# Fitting an antibody to a basic patch on an FrmR-family regulator

An arginine, reached by both antibody chains, sits at the centre of a helical, positively charged site on this target, an FrmR-family DNA-binding transcriptional regulator from Bacillaceae. The binder is an antibody Fv. All structures and binding effects described here are computed, not measured.

Target sequence: MKYDDNIKNRMKRIQGQISGVLKMMEEEKDCKDVVTQLSAVKSALDRTSALVVSKNLEACIRQADSDENAEKLINEAVNLLVKSR

Starting design: VH: EVQLQESGPSLVKPSQTLSLTCSVTGDSITKKDWSWIRKFPGNKLEYMGYIEEDGYTVYHPSLKSRISITRDTSKNQYYLQLNSVTTEDTATYYCASYLGNVWGAGTTVTVSS VL: DIVLTQSPATLSVTPGDSVSLSCRASQSANLINHWYQQKSHESPRLLIKYASESVSGIPSRFSGSGSGTDFTLSINSVETEDFGMYFCQQQYQDYYTFGGGTKLEIK

In silico complex, binder last:
Amino acid sequence: MKYDDNIKNRMKRIQGQISGVLKMMEEEKDCKDVVTQLSAVKSALDRTSALVVSKNLEACIRQADSDENAEKLINEAVNLLVKSR
Amino acid sequence: EVQLQESGPSLVKPSQTLSLTCSVTGDSITKKDWSWIRKFPGNKLEYMGYIEEDGYTVYHPSLKSRISITRDTSKNQYYLQLNSVTTEDTATYYCASYLGNVWGAGTTVTVSS
Amino acid sequence: DIVLTQSPATLSVTPGDSVSLSCRASQSANLINHWYQQKSHESPRLLIKYASESVSGIPSRFSGSGSGTDFTLSINSVETEDFGMYFCQQQYQDYYTFGGGTKLEIK
Repeated sequence: MKYDDNIKNRMKRIQGQISGVLKMMEEEKDCKDVVTQLSAVKSALDRTSALVVSKNLEACIRQADSDENAEKLINEAVNLLVKSR
Repeated sequence: EVQLQESGPSLVKPSQTLSLTCSVTGDSITKKDWSWIRKFPGNKLEYMGYIEEDGYTVYHPSLKSRISITRDTSKNQYYLQLNSVTTEDTATYYCASYLGNVWGAGTTVTVSS
Repeated sequence: DIVLTQSPATLSVTPGDSVSLSCRASQSANLINHWYQQKSHESPRLLIKYASESVSGIPSRFSGSGSGTDFTLSINSVETEDFGMYFCQQQYQDYYTFGGGTKLEIK
């Protein structure tokens, strides 16, 4: 699958957030503040995973030859999202 | 070709709410992340925040208590709301794609009585 | 919060000179640093993304470098169309901050 620039840019943004959390740890910031930012990283990753699945599904459905095949692809995408969390 | 256009009042009274609209043409707002940026007198820029293509928002901490970015996907528009404005909020407001590849022309808002 | 200090505040040059503009972060920063140009009466435009990545439609005379707290925009052989304001932008945590800008003007 080819990944668009927006998905790649989100991954780069998340990479920056992770580096920021590591810097907070090195500066011995309060645990509550560190965990709050770590939770933000996890949430960003979850949204990105959902985006990857939905864009892949959108591309496949656009080329699907029947409503039954499109419905099956949607169900597979939903199952993938549930398992990837 | 993606184009952005800001619209809204040019004058807002102190303590009121500033509301701006960004109209997007040439692409769906659900396919990209979109930001609000402002330029103060004196050529200082502030990145106010952005809305992700799934509706999630991120705000600069200095504005977090006063700012809201929302969207209406049926109109292909996203919005800025800034509460409790003061004269220090006088600026040119830009909407832009997240990385700033595409910008609106900007709209100047003056906050005064 | 993170503060970005751009230097010099004003840089006067002759067309054909090569120049470097500095952006320093008050805290050790990510590699997520971007550069923007704003000419008079125009909207800003993106020049360099992610510290050193080129942007489609931007002349190759613009390049970026740096890491940690120090980032640089280089303009090789300045042209008359390059005069204007230059801003760095840095990611910190999940939000962005701009530097104060450098004005590039004709000597």

Antibody residues are marked VH or VL and numbered sequentially along each chain; unmarked residues belong to the target. The central arginine is Arg13, with Arg10 and Arg47 nearby. Each mutant is made from and compared with the current lead, initially the starting design.

## VH K31N and VH E52R

Problem: What happens if a CDR-H1 lysine becomes asparagine and a CDR-H2 glutamate becomes arginine?

Solution: The mutant ranks far lower and cannot be placed reliably. VH Lys31 only grazes the target, but VH Glu52 forms salt bridges with Arg10, Arg13 and Arg47. Putting a positive charge among them is the likelier cause.

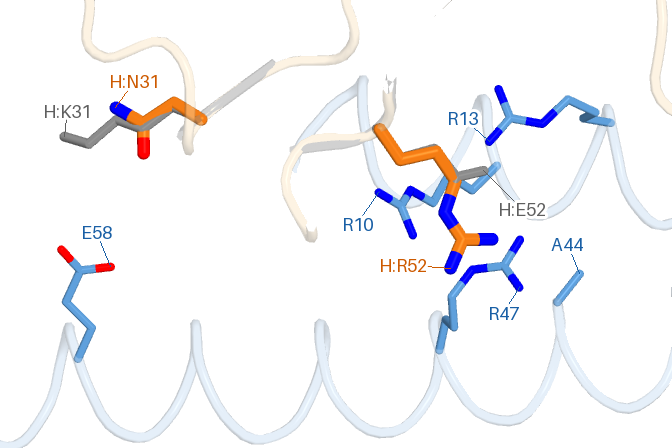
VH E52R and K31N are overlaid on the earlier pose near Arg10, Arg13 and Arg47, with old side chains gray, new ones orange and target residues blue. These views use one predicted model apiece and draw its polar contacts as dashes; the text goes by what most predictions agree on, which may be fewer bonds.

## VH Y50W and VL Y50S

Problem: Can one tyrosine grow while another shrinks?

Solution: The pair is predicted to be harmful, and its binding position is uncertain. In the lead, VH Tyr50 hydrogen-bonds to Arg13, while VL Tyr50 hydrogen-bonds to Asn9 and rests against Lys12. Tryptophan may crowd the first site, or serine may leave the second uncovered.

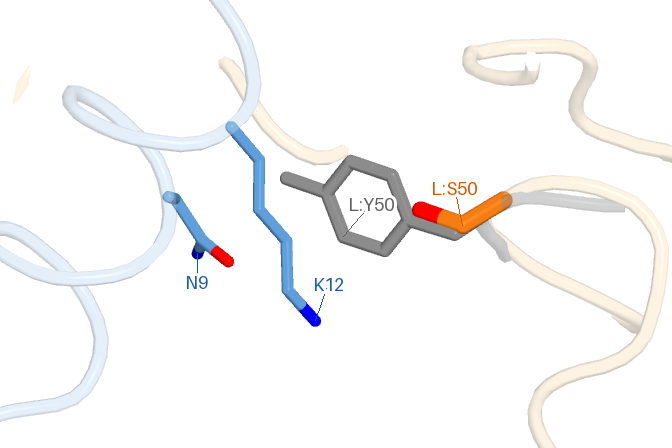
VL Y50S is overlaid on the earlier pose beside Asn9 and Lys12.

## VH E52Y and VH Y56H

Problem: How does CDR-H2 fare with tyrosine replacing glutamate and histidine replacing tyrosine?

Solution: The modelled interaction gets much weaker, with no dependable pose. Tyrosine cannot reproduce the salt bridges of VH Glu52, a plausible explanation, although the ring lying against Arg47 at VH 56 changes too.

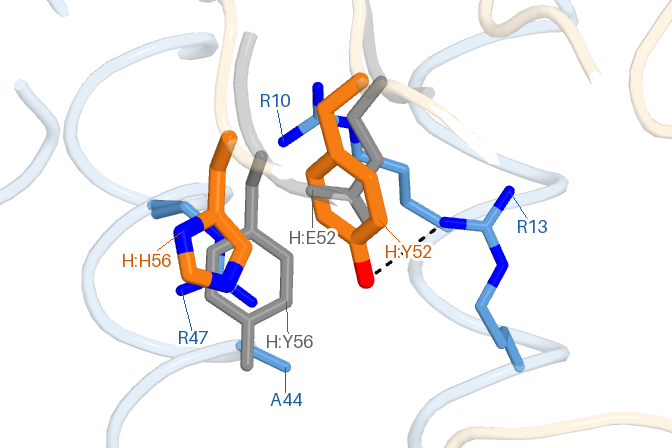
VH E52Y and Y56H are shown with Arg10, Arg13 and Arg47.

## VH Y56F and VL Y50W

Problem: Can other aromatics stand in for these tyrosines?

Solution: The swaps are predicted to be harmless but bring no gain. VH Phe56 still lies against Arg47. VL Trp50 gives up the hydrogen bond to Asn9 but covers both Asn9 and Lys12, suggesting that ring surface can do the job without hydroxyls.

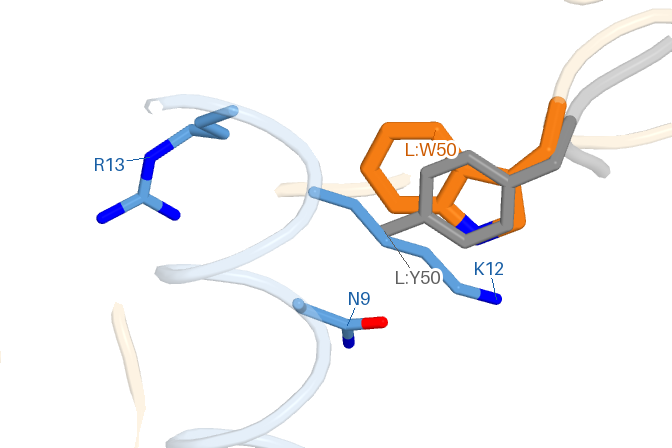
VL Y50W is shown with Asn9, Lys12 and Arg13.

## VH D54P and VL Y50L

Problem: What do proline in CDR-H2 and leucine in CDR-L2 do?

Solution: This mutant ranks far lower and finds no convincing pose. Proline removes the charge that pairs VH Asp54 with Arg10 and may distort the loop. Leucine lacks the ring and hydroxyl that VL Tyr50 offers Lys12 and Asn9. Either could be responsible.

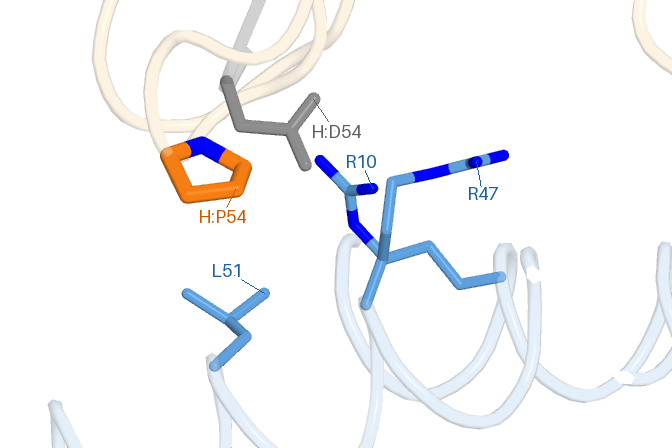
VH D54P is shown with Arg10, Arg47 and Leu51.

## VH E52R and VL I32S

Problem: How does arginine at VH 52 behave alongside a serine in CDR-L1?

Solution: The pair is predicted to be very harmful, leaving the pose unresolved. Serine shortens a side chain that sits against Gly16. Still, both mutants carrying VH Arg52 fare badly, which points toward repulsion by the target's arginines.

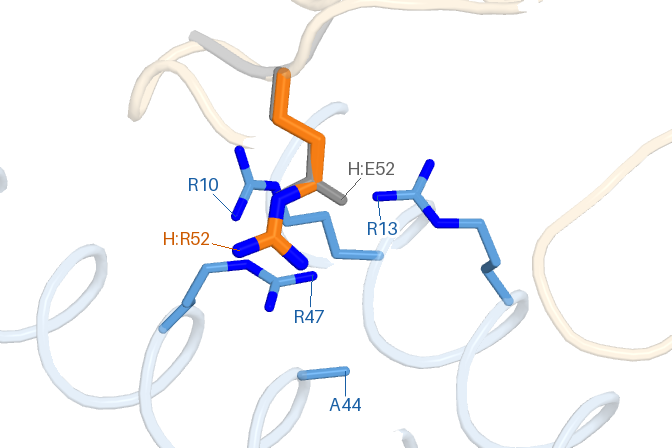
VH E52R is overlaid on the earlier pose among Arg10, Arg13 and Arg47.

## VH Y56N

Problem: Can a small amide replace the ring at VH 56?

Solution: The modelled interaction gets weaker. Asparagine still touches Arg47, so the contacts alone do not explain the drop. A ring probably offers the flat guanidinium group a better surface.

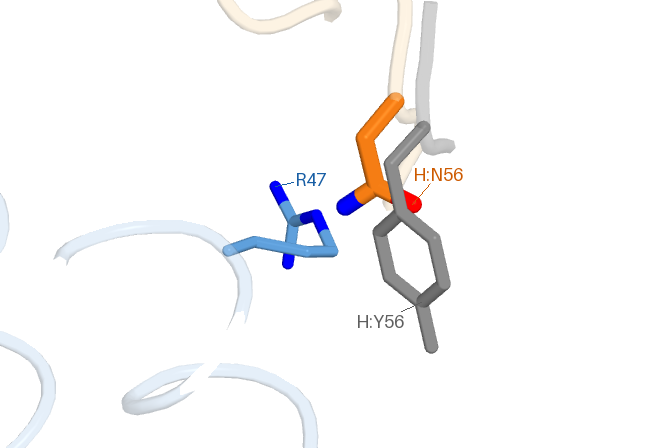
VH Y56N is shown beside Arg47.

## VH Y50F and VL E53D

Problem: What comes of removing a hydroxyl and shortening an acid?

Solution: The ranking is essentially unchanged. VH Phe50 stays against Arg13 without the hydrogen bond, and VL Asp53 scarcely reaches Lys12, with which glutamate forms a salt bridge. Neither polar link appears essential here.

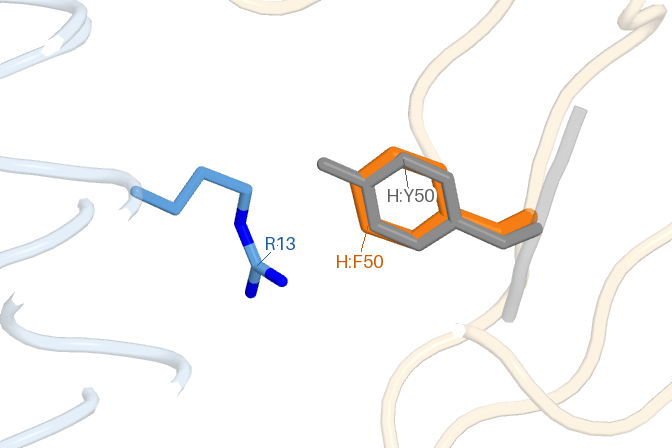
VH Y50F is shown beside Arg13.

## VH D54E

Problem: Does an extra methylene matter in this CDR-H2 acid?

Solution: The mutation is predicted to be helpful, and this mutant becomes the current lead. Aspartate pairs only with Arg10, whereas glutamate also reaches Arg47. The longer side chain apparently lets the same charge serve both arginines.

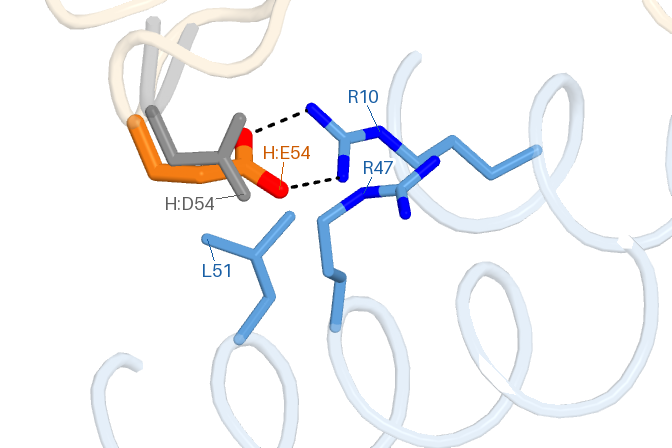
VH D54E is shown with Arg10, Arg47 and Leu51.

## VH K31M and VH D33A

Problem: What if these charged CDR-H1 residues turn nonpolar?

Solution: The modelled interaction gets far weaker, and no trustworthy pose emerges. VH Lys31 merely brushes Asn6, while VH Asp33 forms salt bridges with Arg10 and Arg13. Losing the acid is the more plausible cause.

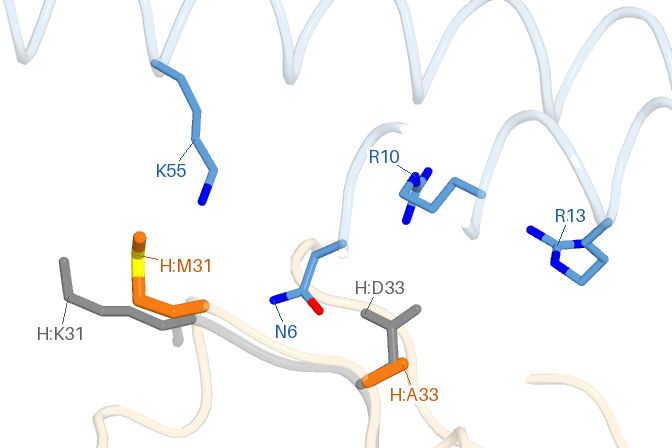
VH K31M and D33A are shown with Asn6, Arg10, Arg13 and Lys55.

## VH Y56W and VL I32V

Problem: How does a larger ring combine with a smaller aliphatic residue?

Solution: The combination ranks lower. VH Trp56 keeps the contact with Arg47, but VL Val32 hardly meets Lys12, which isoleucine touches in the current lead. That looser fit may be the cost, though tryptophan's bulk could contribute.

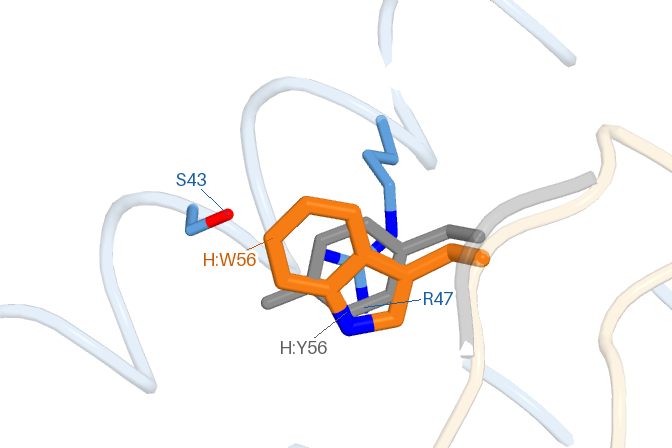
VH Y56W is shown with Ser43 and Arg47.

## VH D33E and VL D94N

Problem: What follows from lengthening a CDR-H1 acid and neutralizing one in CDR-L3?

Solution: The modelled interaction gets stronger, and both mutations enter the current lead. VH Glu33 keeps the salt bridges to Arg10 and Arg13 and adds contact with Asn6. VL Asn94 settles against Gln17, which aspartate only skims in the preceding lead, and VH Glu54 now also rests against Arg47. The gain may reflect a closer fit, but cannot be assigned to either mutation.

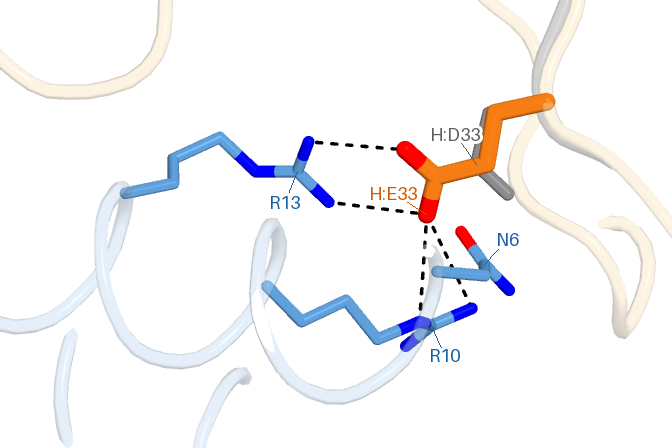
VH D33E is shown with Asn6, Arg10 and Arg13.

## VL Y50D and VL E53R

Problem: Can the CDR-L2 acid move to position 50, with arginine taking its old place?

Solution: The rearrangement is predicted to be harmful. VL Asp50 takes over the salt bridge to Lys12 but loses tyrosine's ring contact and its hydrogen bond to Asn9. VL Arg53 puts a like charge beside Lys12. These costs seem to outweigh a new contact between VH Leu99 and Asn9.

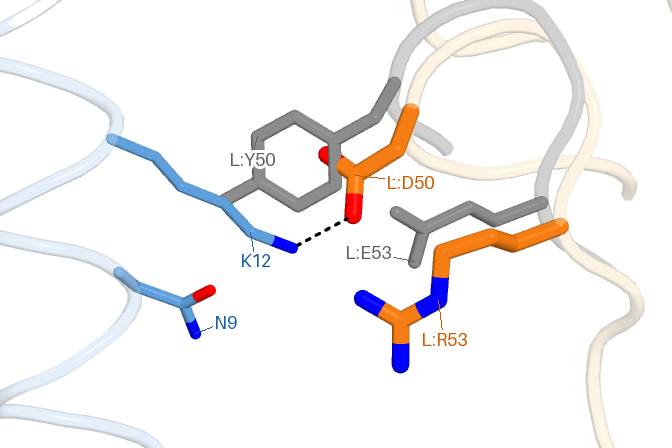
VL Y50D and E53R are shown with Asn9 and Lys12.

## VH Y56H and VH Y98G

Problem: What happens with histidine in CDR-H2 and glycine in CDR-H3?

Solution: The mutant ranks higher and becomes the current lead, carrying both mutations. VH His56 stays against Arg47 and adds a hydrogen bond to it. Glycine surrenders the hydrogen bond and ring contact of VH Tyr98 with Arg13, but VL Tyr96 now hydrogen-bonds to that arginine, perhaps using the freed space.

Nearby, VH Glu53 replaces VH Glu33 as a partner of Arg10. Both lose their hold on Asn6, which instead hydrogen-bonds to the VH Lys31 backbone. Neither mutation can be credited alone, but the result suggests that histidine was not the main problem in its earlier pairing with VH E52Y.

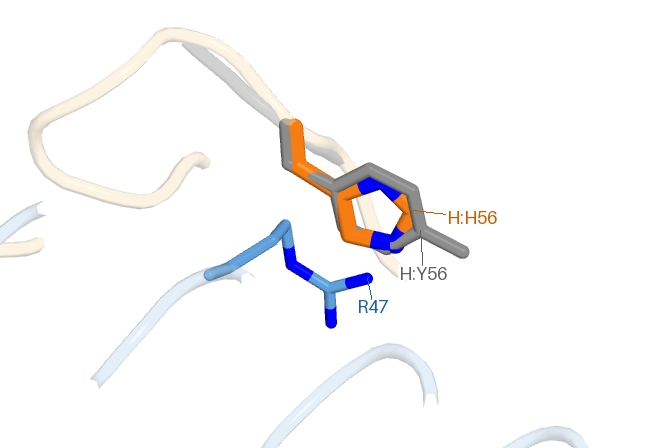
VH Y56H is shown beside Arg47.

## VH E54D and VL Q93G

Problem: What if VH 54 returns to aspartate while CDR-L3 gains a glycine?

Solution: The modelled interaction weakens sharply, and the placement becomes unreliable. Aspartate probably cannot span Arg10 and Arg47, as the earlier comparison suggests. Glycine also removes the side chain touching Gln37 and may loosen the loop.

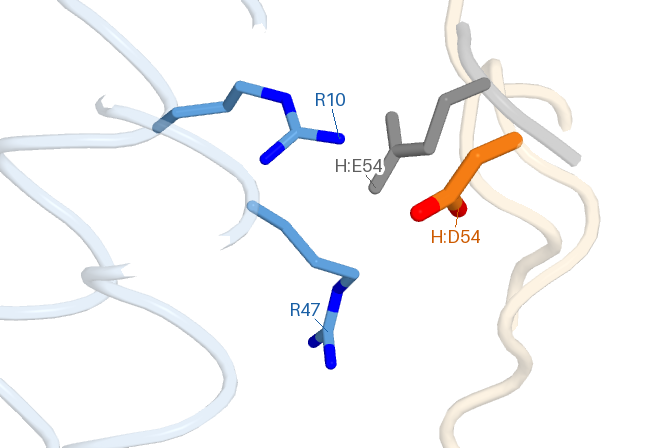
VH E54D is shown with Arg10 and Arg47.

## VH E54V and VH L99Y

Problem: How do valine in CDR-H2 and tyrosine in CDR-H3 affect the fit?

Solution: Together they are predicted to be very harmful. VH Val54 touches Arg47 but cannot form salt bridges with it or Arg10. VH Tyr99 makes only glancing contact with Asn9, where leucine fits closely, and VL Tyr96 loses Arg13. Restored links from VH Glu33 to Arg10 and VH Glu53 to Asn6 evidently do not compensate.

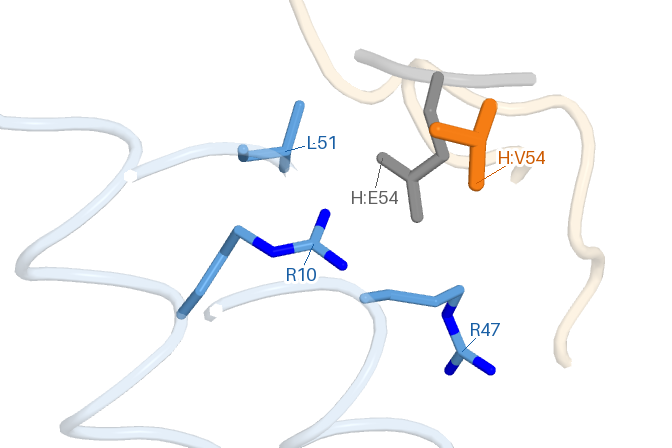
VH E54V is shown with Arg10, Arg47 and Leu51.

## VH E52Y and VL Y96I

Problem: What results from adding a tyrosine in CDR-H2 and removing one from CDR-L3?

Solution: The mutant ranks much lower. VH Tyr52 still lies against Arg10, but the salt bridges to Arg10, Arg13 and Arg47 vanish. VL Ile96 has no lasting target contact, so Arg13 is deprived of partners in both chains, probably the main loss. Peripheral contacts shift, including a new salt bridge from VL Lys49 to Asp5, without rescuing the mutant.

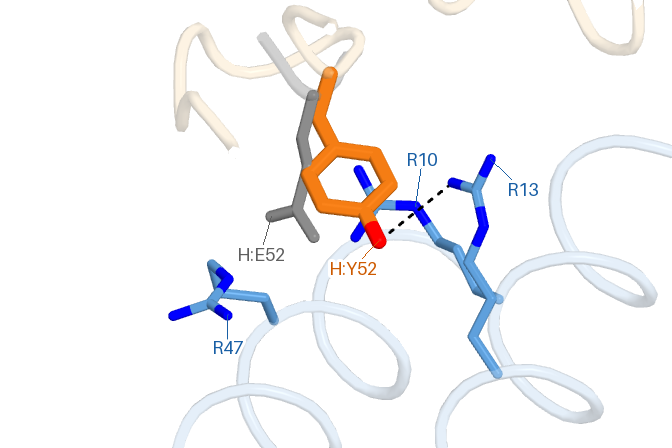
VH E52Y is shown with Arg10, Arg13 and Arg47.

## VL A29E and VL Q91E

Problem: How does this basic site respond to glutamates in CDR-L1 and CDR-L3?

Solution: The modelled interaction gets much weaker. VL Glu29 touches Lys23 more fully than alanine does, but forms no salt bridge. VL Gln91 rests against Arg13 and hydrogen-bonds to its backbone, whereas glutamate makes little contact, and VL Tyr96 also stops lying against Arg13. The likely reason is that glutamine's amide can donate a hydrogen bond and a carboxylate cannot.

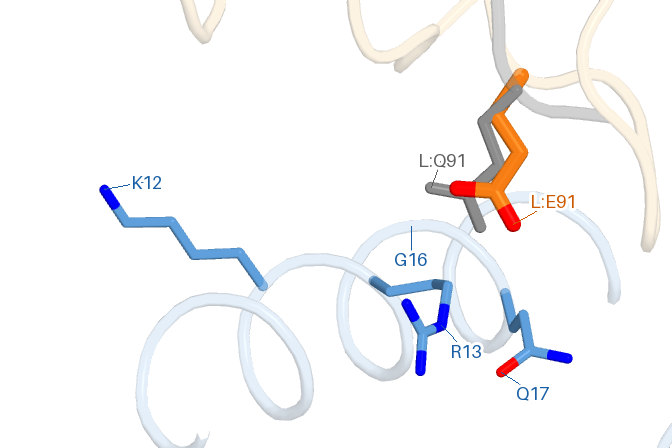
VL Q91E is shown with Lys12, Arg13, Gly16 and Gln17.

## What this target asks of a binder

The best design carries VH D33E, D54E, Y56H and Y98G, plus VL D94N. It ranks far higher than the start, with moderate confidence in its predicted interface.

Final design: VH: EVQLQESGPSLVKPSQTLSLTCSVTGDSITKKEWSWIRKFPGNKLEYMGYIEEEGHTVYHPSLKSRISITRDTSKNQYYLQLNSVTTEDTATYYCASGLGNVWGAGTTVTVSS VL: DIVLTQSPATLSVTPGDSVSLSCRASQSANLINHWYQQKSHESPRLLIKYASESVSGIPSRFSGSGSGTDFTLSINSVETEDFGMYFCQQQYQNYYTFGGGTKLEIK

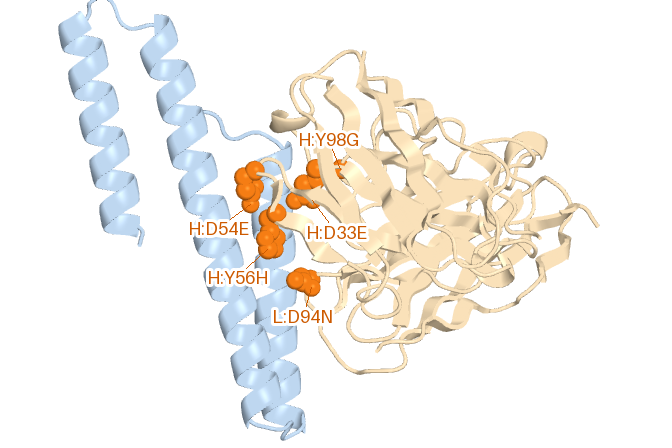
The whole final complex is shown with the target pale blue, the binder pale orange and side chains that differ from the start as orange spheres.

The predictions favor an acidic VH surface facing Arg10, Arg13 and Arg47: glutamate at VH 52 to meet all of them, glutamate at VH 54 to span Arg10 and Arg47, and an acid at VH 33. They also favor a modest ring at VH 56 against Arg47, with histidine adding a hydrogen bond.

Around Arg13, the preferred arrangement is an aromatic at VH 50, glutamine at VL 91 and tyrosine at VL 96, while VH 98 can do without a side chain. At the edges, it keeps an aromatic at VL 50 and isoleucine at VL 32 near Lys12, leucine at VH 99 by Asn9, and amides at VL 93 and VL 94 by Gln37 and Gln17.

Though many of these lessons rest on paired mutations, the predictions argue against placing positive charges beside the arginines or Lys12, stripping the central acids, or adding acids indiscriminately. Negative charge appears most useful where it reaches a basic side chain without displacing a good ring or hydrogen-bond donor.